# Substitutions in a minibinder against an IS200 family transposase

The target is an IS200 family transposase, or possibly one domain of it, from the Bacteroidota/Chlorobiota group.

Target sequence: MPQSLSKVYVHITYSTKDHYPFLDSQIRPRIFEYLGGICKGLESYPIKIGGHIDHVHVLCLLSRKVSQMKLVEELKKQSLNGRKRLSPNIQNFPGKEDMVFFQ

The site is mostly β-sheet: the strand from K7 to T13, strand residues around K48 and H57, and Q68 and V72 on a helix.

Starting binder, 81 residues: DLLARAARVEVDVGGERWIIILNGDDPYMREFLREALRDMAPGLSERARRALLRGLDRSFELARRRRSRSAEAVVRIRVRQ

Folding the sequences together gives this model.
Amino acid sequence: MPQSLSKVYVHITYSTKDHYPFLDSQIRPRIFEYLGGICKGLESYPIKIGGHIDHVHVLCLLSRKVSQMKLVEELKKQSLNGRKRLSPNIQNFPGKEDMVFFQ
Amino acid sequence: DLLARAARVEVDVGGERWIIILNGDDPYMREFLREALRDMAPGLSERARRALLRGLDRSFELARRRRSRSAEAVVRIRVRQ
């Protein structure tokens, strides 16, 4: 049996917690760039990244080395870090806890 | 759970097999995918591209309807260039 040579494209969308509008027009392009870097770090080429004030869309070509679950987990986990780094006004939120801004 | 709601579309594009995993039901999804397909398959005719988009949209609709039934929605599309 020959090995599979299929290309696996994964479209992922997820929102901020309770659709809170964290992704304003100034931070949004920076978040998209950050998410693209995460995909590349997982050897999964980002085809297109978009979204609006309360959600993101990611379409990428999944690496043969990376599961769909790992990609989704990394994107959601790292989105919080990207938001903190790109918006000093919310860096080190009161309580200094990791807040779940994405669901 | 996100992946449990996903639609899986198997596409044959000129002998190359694609598997497209679609999750979510965001209202921007159709336009987002329309723009993305131009980058994924630049040699695809406009007729074939529209057929693929219709197939993807149908796959997503089936997945949405079957969400509570746990059945995986699989749609197979053959696109010839």

The binder's second strand pairs with the target's K7 to H11, and its first helix lies across the sheet. All structures and effects described here come from a computer model, so they are plausible but untested. Each trial starts from the working design, the best one so far.

## Trial 1: M to S at position 29

Binder M29, in the first helix, rests against target H11. Serine is predicted to be helpful and joins the working design. It only grazes target H11, T13 and H57, while binder N23 gains backbone pairing with T13. A smaller side chain may let the strands close together.

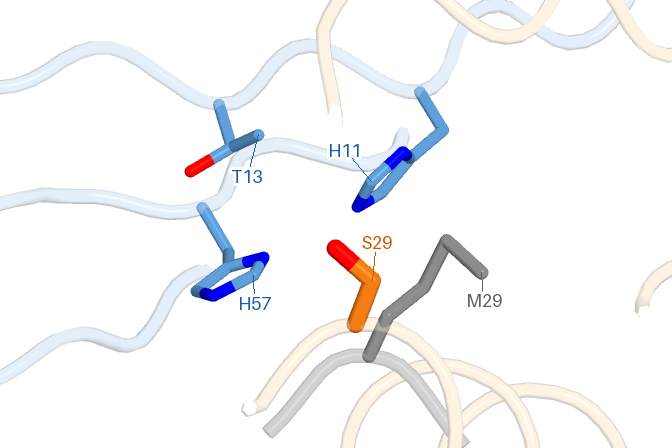
M to S at position 29 near target H11, T13 and H57, with the old side chain gray, the new one orange and target residues blue. These views use one predicted model apiece and draw its polar contacts as dashes; the text goes by what most predictions agree on, which may be fewer bonds.

## Trial 2: F to V at position 32

Binder F32 packs against target H11, K48, I49, H57, V58 and L59. The model predicts valine to be harmful, so F32 stays. Valine reaches only K48, and is probably too short to cover this patch.

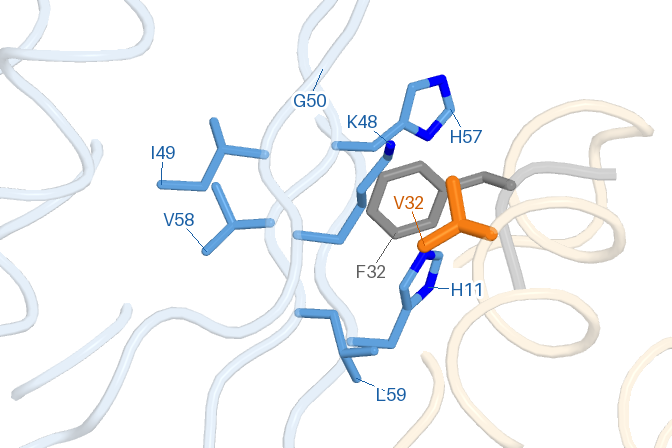
F to V at position 32, with target H11, K48, H57 and L59.

## Trial 3: N to H at position 23, D to A at 25, S to E at 29

Binder N23 pairs with target H11 and T13 and touches I12, while D25 and S29 barely reach the target. Together the substitutions are predicted to be harmful and are dropped. Binder H23 adds contact with target V72 and E29 hydrogen-bonds to T13, but binder D26 loses its bonds to T13 and H57. Glutamate may crowd that region, though its effect is not isolated.

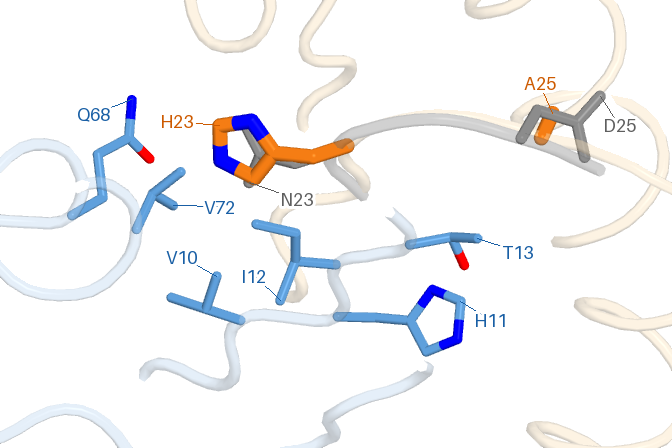
N to H at position 23 and D to A at 25, with target I12, T13 and V72.

## Trial 4: I to G at position 21

Binder I21 packs on target V8, V10 and Q68 and pairs with Y9 and H11. Glycine is rejected, with a harmful predicted effect. It merely brushes H11, and binder N23 loses its pairing too. Removing a hydrophobic side chain and freeing the backbone likely loosens the strand.

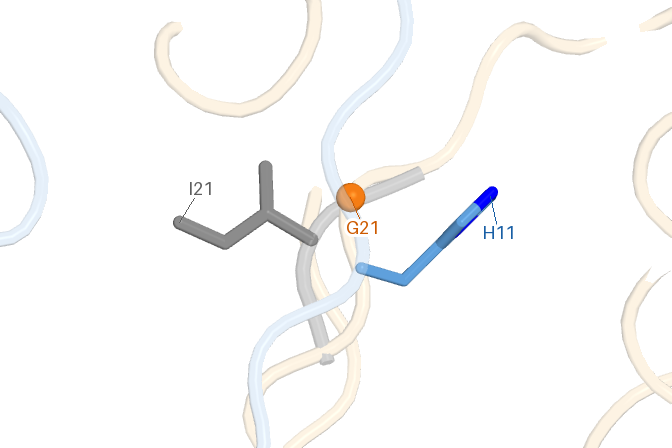
I to G at position 21 near target H11, with the old binder laid onto the new pose.

## Trial 5: I to V at position 19

Binder I19 pairs with target K7 and Y9 and touches V8. Valine is predicted to be harmless but brings no gain, so I19 remains. The contacts persist, suggesting that either β-branched residue serves.

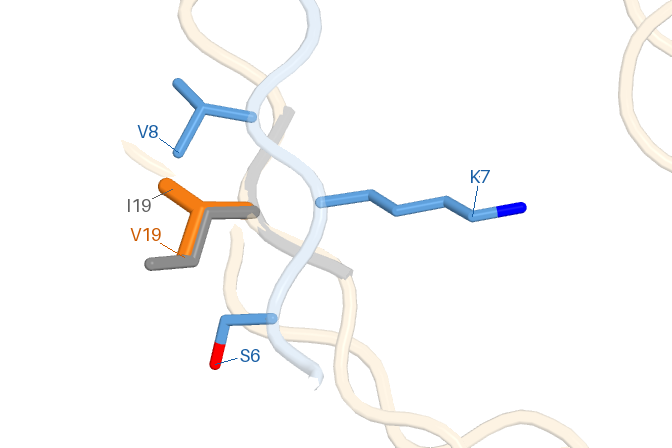
I to V at position 19, with target S6, K7 and V8.

## Trial 6: D to E at position 26

Binder D26, in a loop, hydrogen-bonds to target T13 and H57. Lengthening it is predicted to be harmful, and aspartate stays. Glutamate loses both bonds and just skims target H19. The charge is unchanged, so reach probably matters.

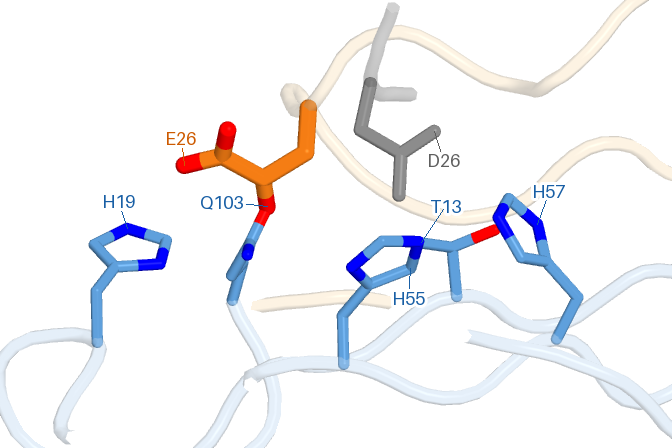
D to E at position 26, with target T13, H19 and H57.

## Trial 7: F to Y at position 32

Binder F32 covers the patch around target H11, K48 and L59. Tyrosine is predicted to be very harmful and is discarded. It hydrogen-bonds to the backbone of K48 and I49 but leaves H11, V58 and L59, and binder D26 loses its bonds. Satisfying the hydroxyl may pull the ring out of place.

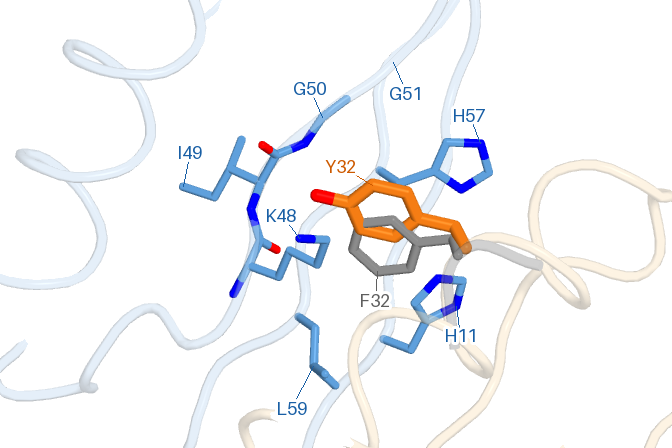
F to Y at position 32, with target H11, K48, I49 and L59.

## Trial 8: R to T at position 78

Binder R78, in the third strand, has no lasting target contact. The prediction for threonine is helpful, and it is carried forward. It makes no steady contact either, although binder F32 now touches target G50. Threonine favors strands and might steady the fold, but the contacts do not establish a cause.

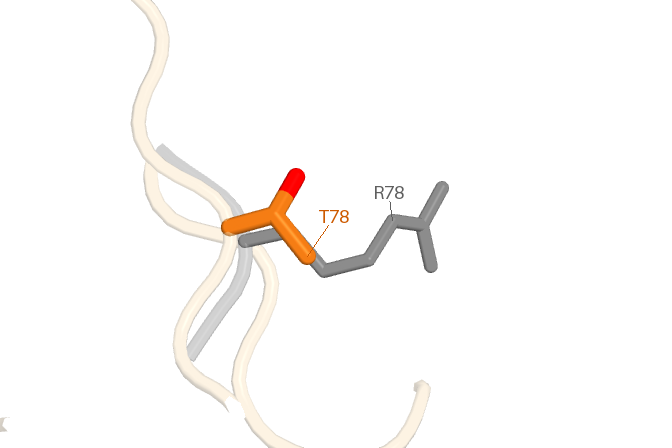
R to T at position 78, with no target residue close enough to draw.

## Trial 9: I to R at position 20

Binder I20 leans on target Y9. Arginine is predicted to be harmful and is not kept. It touches H11 instead, and the binder shifts: its R17 pairs with target Y9, and the salt bridge from its E16 to target K7 breaks. The strand appears to slip out of register.

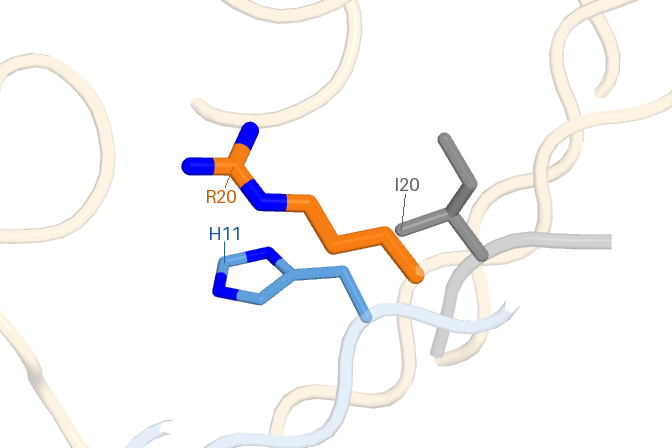
I to R at position 20 near target H11, with the old binder laid onto the new pose.

## Trial 10: I to V at position 20

Binder I20, against target Y9, now loses just a methyl group. This is predicted to be very harmful, so isoleucine stays. Valine still touches Y9, but the links from binder N23 to target T13 and from D26 to H57 disappear. Isoleucine's exact shape may position the strand, though the contacts hardly explain so large an effect.

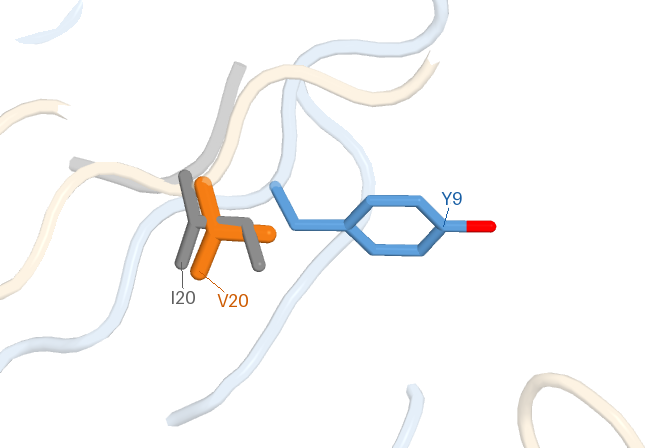
I to V at position 20, with target Y9.

## Trial 11: Y to E at position 28, D to E at 39, S to A at 59

Binder Y28 packs on target H55, D39 grazes I47 and K48, and binder S59 has no steady contact. The combination is predicted to be helpful and enters the working design. Binder E28 hydrogen-bonds to target H55, and binder I21 and L33 pick up target V8 and L59, respectively. The new bond could contribute, as could the helix preference of glutamate and alanine, but the credit cannot be divided.

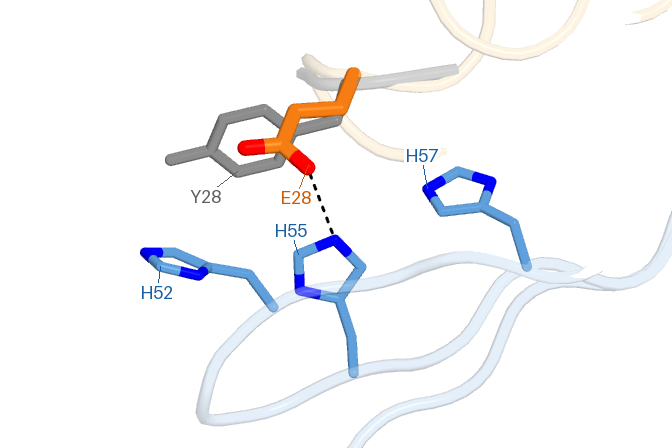
Y to E at position 28, with target H52, H55 and H57.

## Trial 12: F to M at position 32

Binder F32 now spans target H11, K48 to G50 and H57 to L59. Methionine, predicted to be very harmful, is set aside. It retains only K48 and H57. With valine and tyrosine, this suggests the patch needs a flat, wholly nonpolar ring.

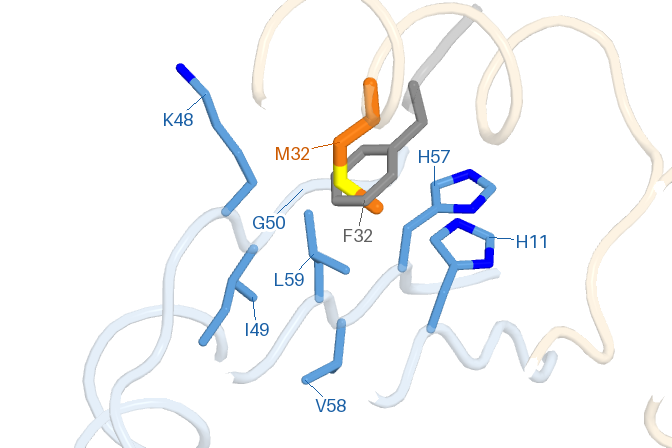
F to M at position 32, with target H11, K48, H57 and L59.

## Trial 13: D to N at position 1, N to F at 23, S to N at 29

Binder D1 has no steady contact, N23 pairs with target H11 and T13, and S29 sits lightly beside them. The set is predicted to be harmless, with no advantage, and is not adopted. Binder F23 keeps the pairing and adds target V10, Q68 and V72, while binder D26 trades T13 and H57 for H55. Gains and losses may cancel.

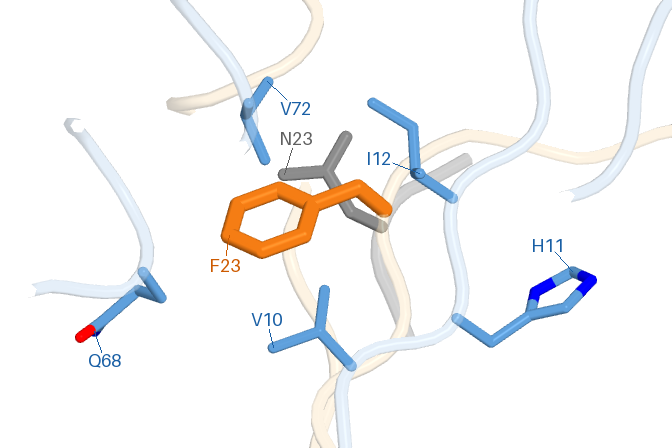
N to F at position 23, with target V10, I12, Q68 and V72.

## Trial 14: G to P at position 15, E to V at 16, A to G at 36

Binder G15 has no steady contact, E16 forms a salt bridge with target K7, and A36 packs on target K48. The predicted result is harmful, leaving the working design unchanged. Binder V16 touches target L5 instead of K7, and G36 barely meets K48. The lost charge pair or a glycine-weakened helix could be responsible.

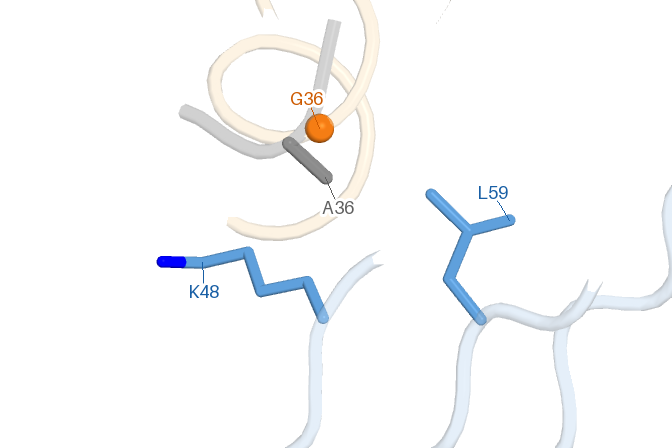
A to G at position 36, with target K48 and L59.

## Trial 15: R to L at position 17, A to E at 36, E to Q at 39

Binder R17 touches target S6 and pairs with K7, A36 touches K48, and E39 grazes I47 and K48. This group is predicted to be very harmful and is dropped. Binder L17 extends the pairing to target L5, but binder N23 loses its pairing with T13. Binder E36 puts a charge against hydrophobic target L59, one possible cause that is not tested alone.

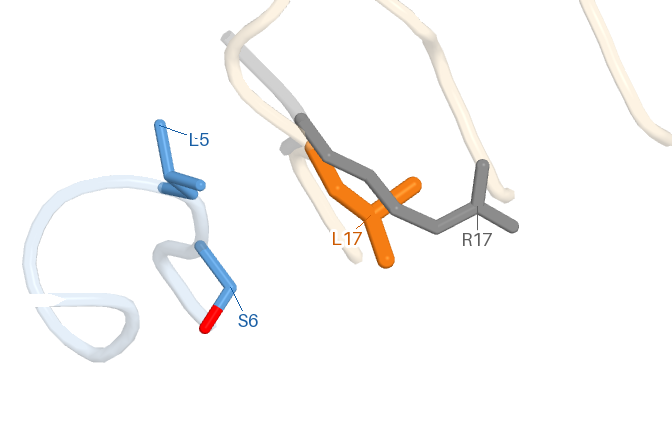
R to L at position 17, with target L5 and S6.

## Trial 16: S to H at position 29

Binder S29 lightly touches target H11, T13 and H57. For histidine the prediction is very harmful, and serine remains. Binder H29 only brushes H57, while N23 loses its pairing with target T13 and D26 its bond to that residue. As with the original methionine, bulk probably obstructs a close fit.

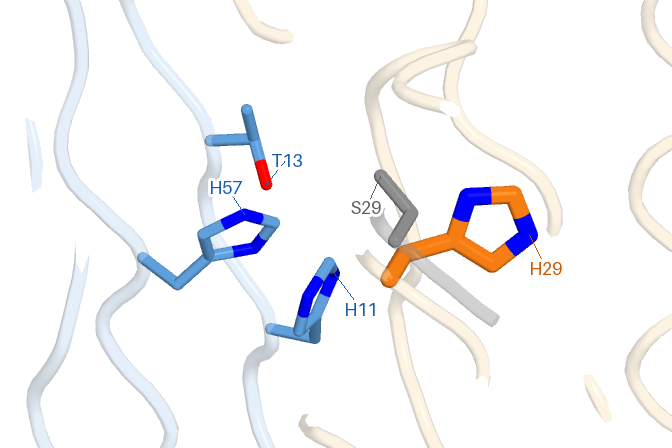
S to H at position 29, with target H11, T13 and H57.

## The final design

The best design comes from trial 11 and carries S29, T78, E28, E39 and A59. It is predicted to be far better than the start, with a confidently modelled interface.

Final sequence: DLLARAARVEVDVGGERWIIILNGDDPESREFLREALREMAPGLSERARRALLRGLDRAFELARRRRSRSAEAVVRITVRQ

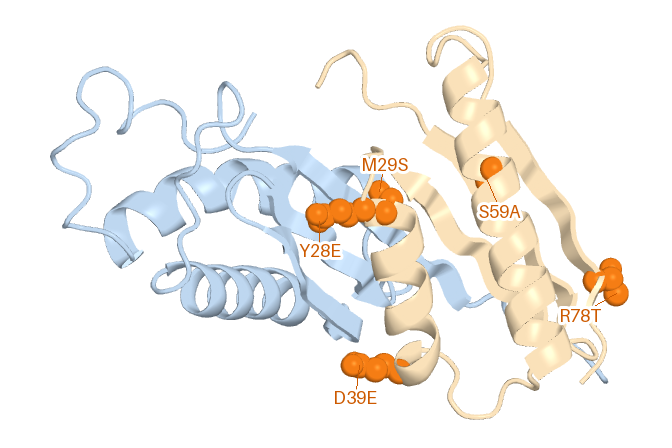
The final complex, with the target pale blue, the binder pale orange and side chains that differ from the start as orange spheres.

## What this target wants

The predictions favor a binder strand paired with the target from K7 through T13, with isoleucine at binder positions 20 and 21 and either isoleucine or valine at 19. On the binder's helix, they favor phenylalanine at 32 over the patch around target H11, K48 and L59, and a small residue such as serine at 29. Aspartate at binder 26 suits target T13 and H57. Glutamates at binder 16 and 28, alanine at 36 and threonine at 78 also belong to the favored design, though the first three are never varied alone.

The predictions argue against bulk at 29, glycine at 21, a longer acid at 26, and even conservative replacements at 20 and 32. Extra contacts elsewhere seem to be poor compensation for losing the strand pairing at target T13.